Ranking minibinder variants against a tautomerase cis-CaaD-like domain-containing protein

The target is a tautomerase cis-CaaD-like domain-containing protein from leotiomyceta.

Target sequence: MPRWTFELAPNTLTKEEKGIIARNVTDLYTSYGIPAFWVNVFFHENGEYNFYSGGEYPPKAVFFHLDHAAKQVDSEEVRKQFIIKVNDIVRPIFDPKGIKWEYNIYEHPKDNWRINGMIPPVEHPEVLKKWTEKSAPIPYEGAYL

Starting binder sequence: GMTRKELRLLVNYVLDESEKHVKDPGKKDAVLKERVAFFADALFDDPDDEAEFKELIDEILAERN

All structures and binding outcomes described here are predicted by computation, and none has been measured.

1. Y13I, in the binder's first helix, ranks lower than the starting design. Binder Y13 lies against target G33, L128, K129 and T132, and hydrogen bonds to T132 and the G33 backbone. The shorter isoleucine reaches only target P125 and K129 and makes neither bond, which probably explains the drop. The starting design remains the running best.

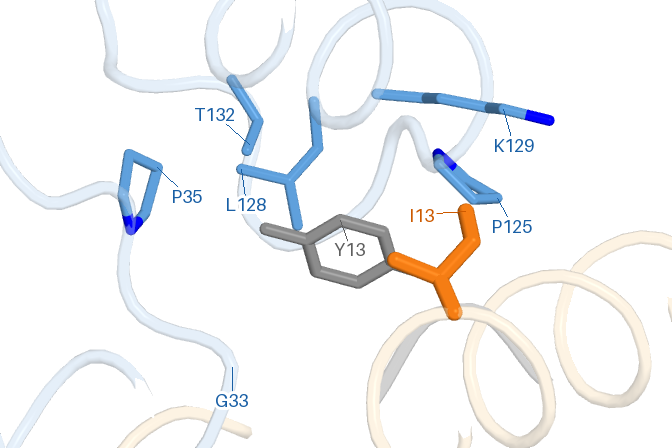
Y13I beside target G33, P125, L128, K129 and T132, with the old side chain gray, the new one orange and target residues blue. In every panel, a dashed line is a polar contact in that particular model; some don't hold up in repeat predictions, and the text doesn't count them.

2. Y13M with H21L, both in the first helix, ranks far lower and is discarded. The replacements remove two hydrogen-bonding rings: the tyrosine, and a histidine that rests on target D27, T30 and S31 while bonding to T30. This design has no reliably predicted placement on the target, so its contacts cannot be read, and neither replacement can be blamed alone.

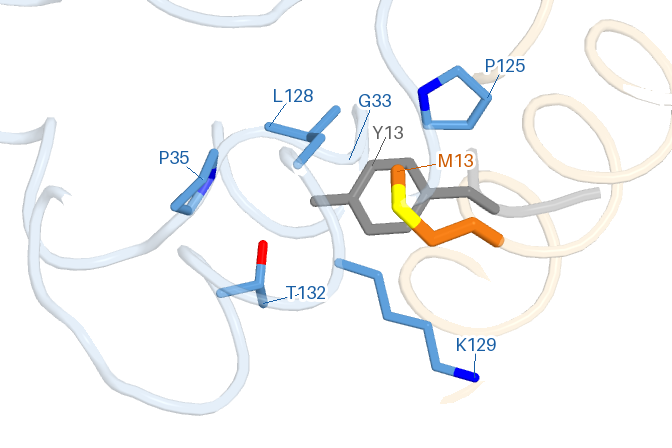
Y13M, shown with target G33, P125, L128, K129 and T132.

3. R35N, in the second helix, ranks far higher and becomes the running best. The arginine contacts target S31 and Y32, but also holds its positive charge close to target K85. Asparagine still sits against S31 and Y32, and hydrogen bonds to both K85 and the S31 backbone. The likely benefit is that a repulsion gives way to a favorable polar contact.

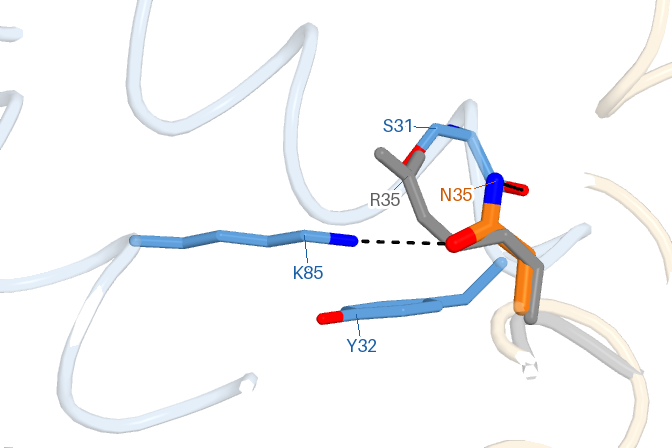
R35N next to target S31, Y32 and K85.

4. With M2H in the binder's N-terminal loop, the design ranks far lower, so M2 stays. Methionine spans target E123 and P125, whereas histidine hydrogen bonds to E123 and leaves the proline. Binder L9 also loses target E126. Nonpolar contact with P125 seems to be worth more than the new bond, which has to compete with water.

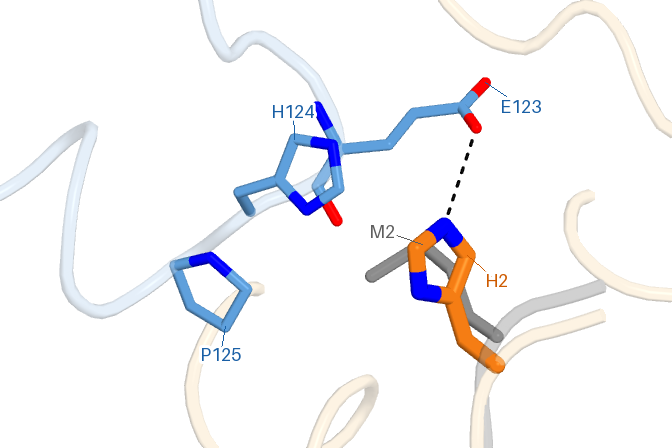
M2H alongside target E123, H124 and P125.

5. F39N, in the second helix, ranks far lower and is dropped. The phenylalanine bridges two hydrophobic target residues, I34 and V122. Asparagine exchanges both for a hydrogen bond to the backbone of target Y32, and binder N35 no longer packs against target S31. A small polar side chain probably leaves this greasy patch poorly covered.

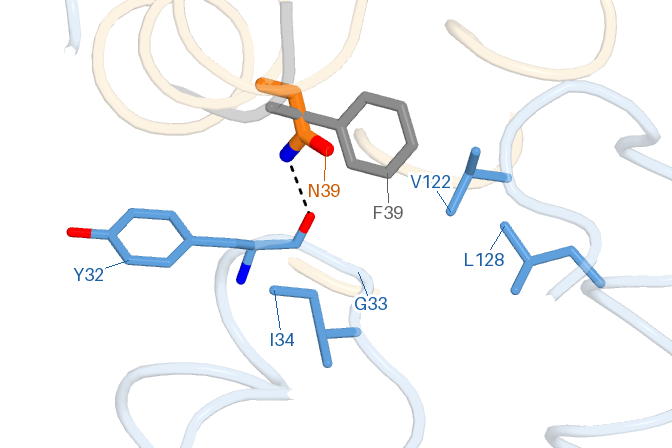
F39N among target Y32, G33, I34, V122 and L128.

6. Combining L9F in the first helix with F38W in the second leaves the rank about the same, and neither is kept. Binder F9 adds target K129 to the leucine's contacts with P125 and E126. Binder W38 retains target Y32, V73, V78 and F82 and also reaches Y29 and I34. The larger rings appear to fit without a net benefit, although opposing effects could be cancelling.

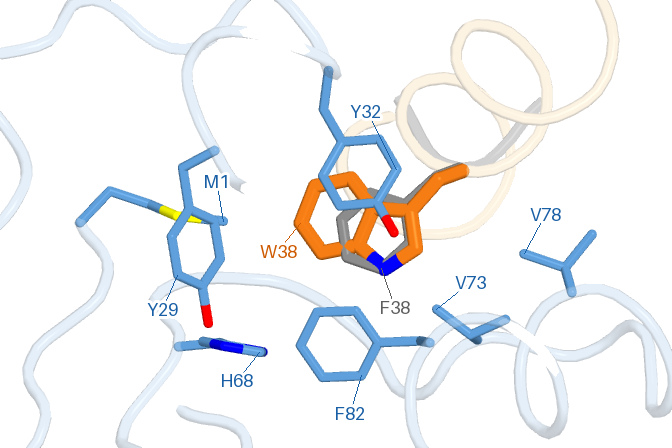
F38W surrounded by target Y29, Y32, V73, V78 and F82.

7. The Y13W design ranks lower, and the tyrosine is retained. Tryptophan covers the same target residues, G33, L128, K129 and T132, but lacks the hydrogen bonds to G33 and T132. Taken with Y13I, this suggests that the site rewards tyrosine's combination of a ring and a well-placed hydroxyl, which hydrophobic bulk alone cannot supply.

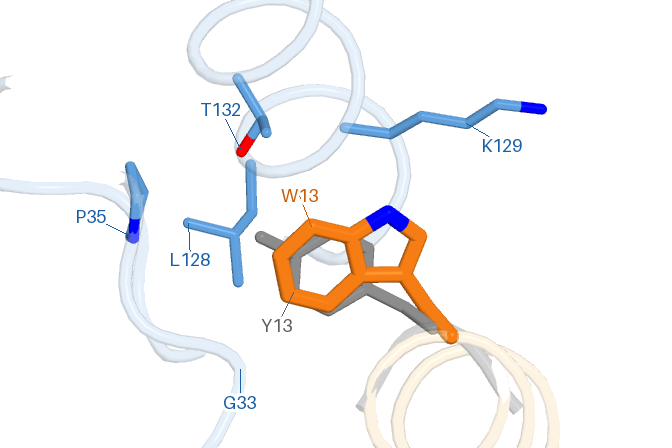
Y13W, shown with target G33, L128, K129 and T132.

8. F38M and D41W, together in the second helix, rank lower and are set aside. Methionine loses the phenylalanine's contact with target V73. Tryptophan stays by target K71 and V73 but gives up the aspartate's hydrogen bond to the S75 backbone. The bond from binder N35 to target K85 also disappears. Any of these losses could matter, and this design does not separate them.

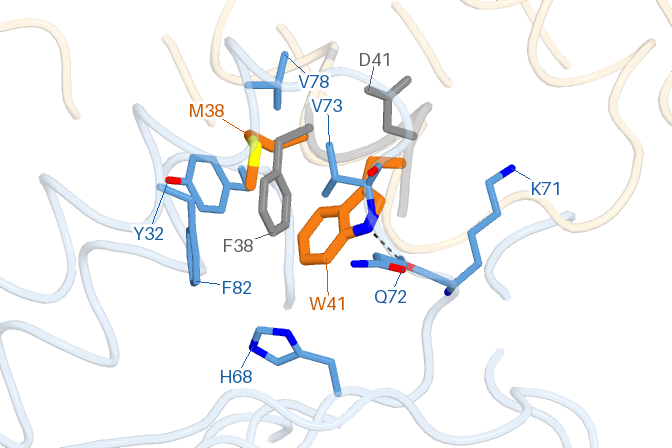
D41W and F38M near target Y32, K71, V73, V78 and F82.

9. Pairing E6M in the first helix with A42Y in the second gives a design that ranks lower, leaving the running best unchanged. Binder position 6 only grazes the target with either residue. Binder A42 shares a backbone-to-backbone hydrogen bond with target K71, which is lost as tyrosine reaches target I34, H68 and A70. Binder F39 also loses target I34 and V122. Crowding by the tyrosine is plausible, though it is not tested alone.

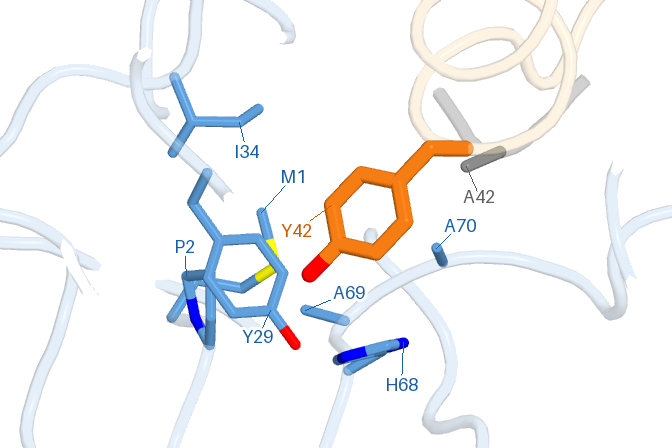
A42Y beside target I34, H68, A69 and A70.

10. L43M, at the end of the second helix, ranks higher and joins R35N in the running best. Just before this replacement, the leucine contacts only target M1. Methionine touches target M1, I34 and V122, and its backbone hydrogen bonds to target K110. Its longer, unbranched chain probably settles more easily into the hydrophobic patch that binder F39 also uses.

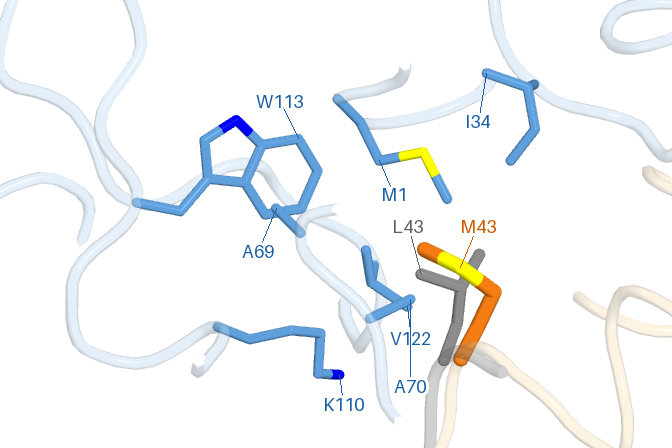
L43M among target M1, I34, K110, W113 and V122.

11. A37I in the second helix, with F44L in the following loop, ranks higher, and both are carried forward. Isoleucine packs against target V78, which alanine hardly reaches. Binder F44 only brushes target K71 and K110, while L44 makes a backbone hydrogen bond to K71. Binder E34 also gains contact with target V78. Added hydrophobic contact and a better-seated loop may both contribute, but the credit belongs to the pair.

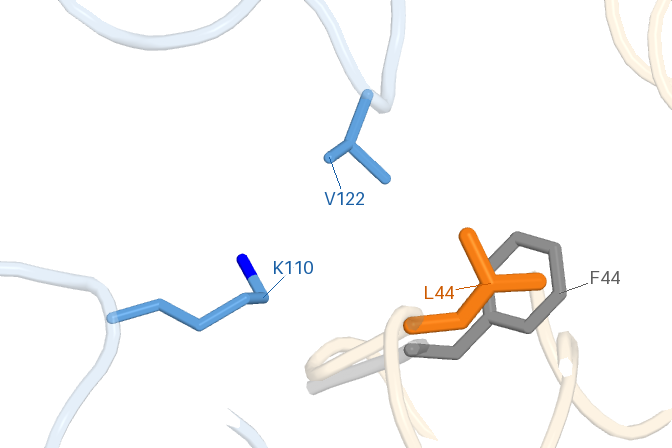
F44L, shown with target K110 and V122.

12. L9E plus D41E ranks about level with the running best and is not adopted. Binder E9 still touches target P125, but puts a negative charge near target E126, where the leucine had packed. Binder E41 preserves the aspartate's hydrogen bonds to target K71, D74 and S75 and adds packing against the last two. Neither the possible repulsion nor the extra contact shows clearly in the combined result.

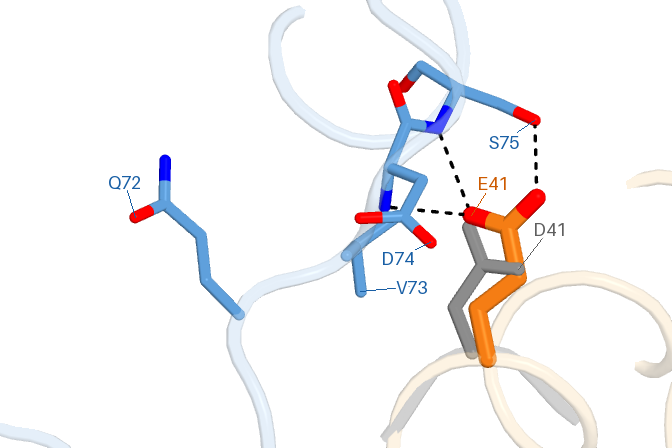
D41E next to target Q72, V73, D74 and S75.

13. With F39I, the design ranks far lower, so F39 remains. Isoleucine contacts target Y32 instead of I34 and V122, and binder M43 loses target I34 as well. Since both a polar and a hydrophobic replacement fare badly here, the position probably depends on the reach and flat shape of the phenylalanine ring.

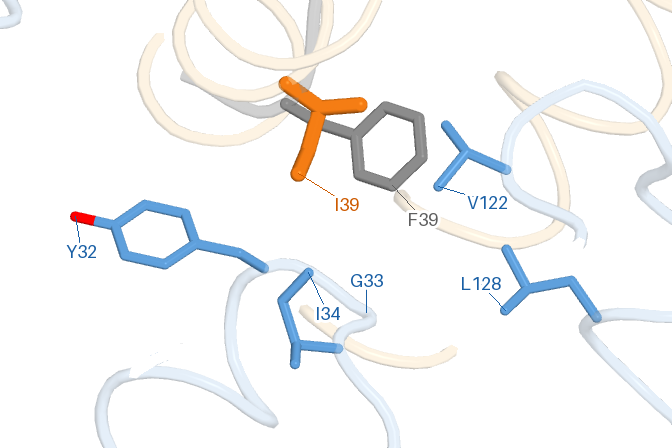
F39I among target Y32, G33, I34, V122 and L128.

14. D41E on its own ranks about the same, and the running best keeps its aspartate. Both acids hydrogen bond to target S75 and the backbone of D74 and S75, while their own backbone bonds to target K71. Glutamate's additional packing brings no clear advantage. This target loop seems to accept a carboxylate at either length, which also suggests that L9E costs little in design 12.

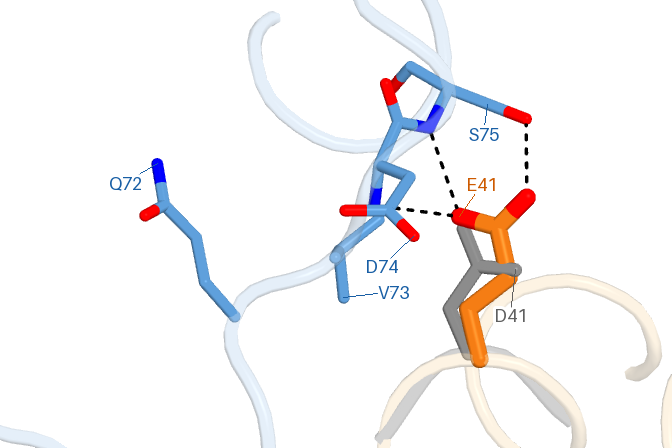
D41E beside the target stretch from Q72 to S75.

15. E34R, a charge reversal in the second helix, leaves the rank essentially unchanged and is not retained. Arginine lies against target V78 and Q81 as glutamate does, but the salt bridge to target K85 goes, along with binder N35's hydrogen bond to that lysine. The contacts do not explain why this costs so little. It may be that the gain from R35N owes more to removing that arginine than to the new bond.

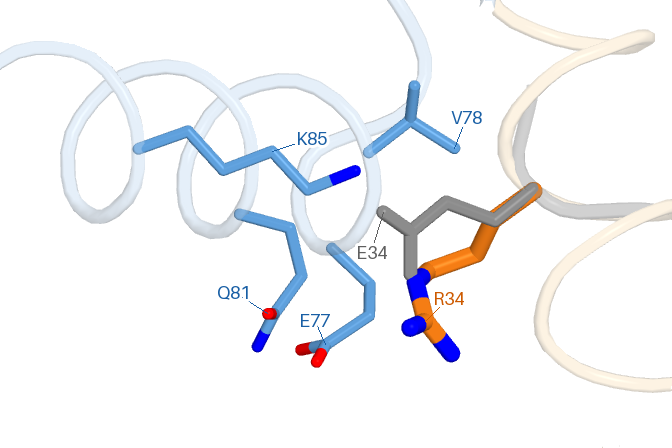
E34R near target E77, V78, Q81 and K85.

16. N65R, at the binder's C-terminus, ranks on a par with the running best, which stays as it is. Neither asparagine nor arginine makes a lasting contact with the target, so the added charge presumably lies too far from the interface to matter.

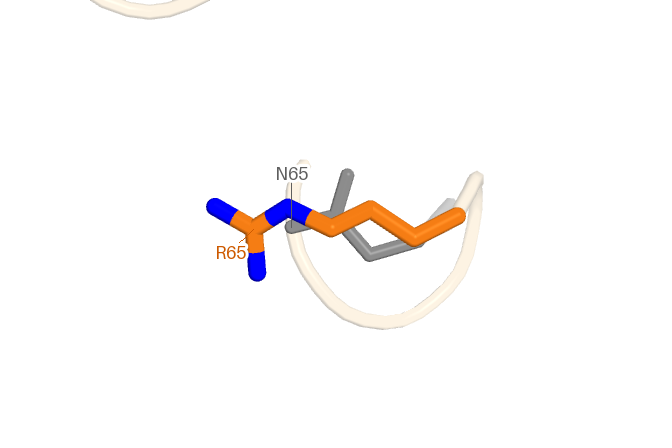
N65R, with no target residue near enough to be drawn.

17. E34S in the second helix and D45L in the loop after it together rank about the same, and neither is taken up. Serine gives up the salt bridge to target K85 and only skims target V78. Leucine trades a salt bridge with target K110 for packing against K71 and K110, and removes a negative charge near target D111. Binder M43 loses its backbone bond to target K110. The gains and losses may balance, or these salt bridges may simply contribute little.

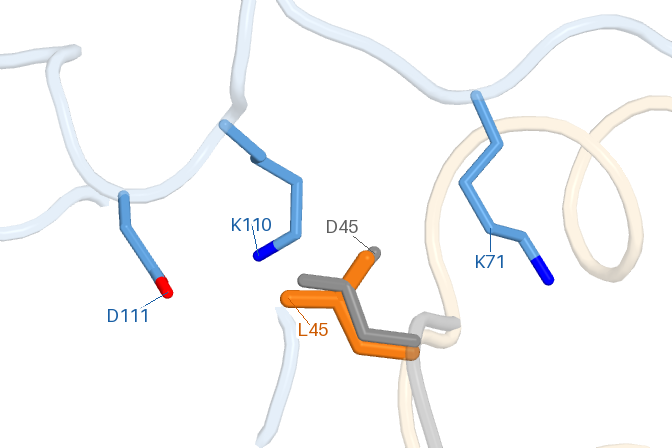
D45L alongside target K71, K110 and D111.

The best design overall is design 11, which carries R35N, A37I, L43M and F44L. It ranks far higher than the starting design, and its interface is predicted with confidence.

Final binder sequence: GMTRKELRLLVNYVLDESEKHVKDPGKKDAVLKENVIFFADAMLDDPDDEAEFKELIDEILAERN

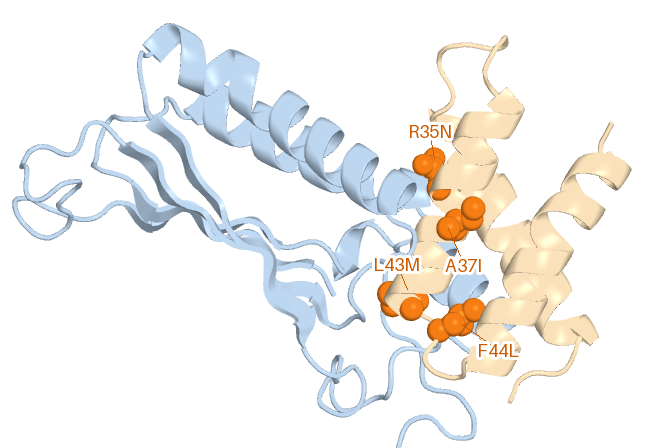
The whole final complex, with the target pale blue, the binder pale orange and the side chains that differ from the start as orange spheres.

The predictions favor a binder whose second helix presents a closely fitted hydrophobic face. Binder F39 is the clearest case, with its ring across target I34 and V122, and a flexible methionine at binder position 43 shares that patch while reaching target M1 and W113. Binder F38 covers target Y32, V73, V78 and F82. Binder I37 and L44 are favored as a pair, one resting on target V78 and the other bonding through its backbone to target K71.

Around that face, the favored polar residues are a neutral asparagine at binder position 35, between target S31 and K85, and either acid at position 41, facing target D74 and S75. Toward the binder's N-terminus, the predictions prefer tyrosine at position 13, bonded to target G33 and T132, and methionine at position 2, against target P125.

The binder residues to avoid, by these predictions, are arginine at 35, smaller side chains such as asparagine or isoleucine at 39, histidine at 2, and replacements that give up the hydrogen bonds at 13. Large aromatics at 41 or 42, methionine at 38 and leucine at 21 are also suspect, though each appears only in a paired replacement. Binder positions 9, 34, 45 and 65 tolerate the replacements tried, with no clear change in predicted binding.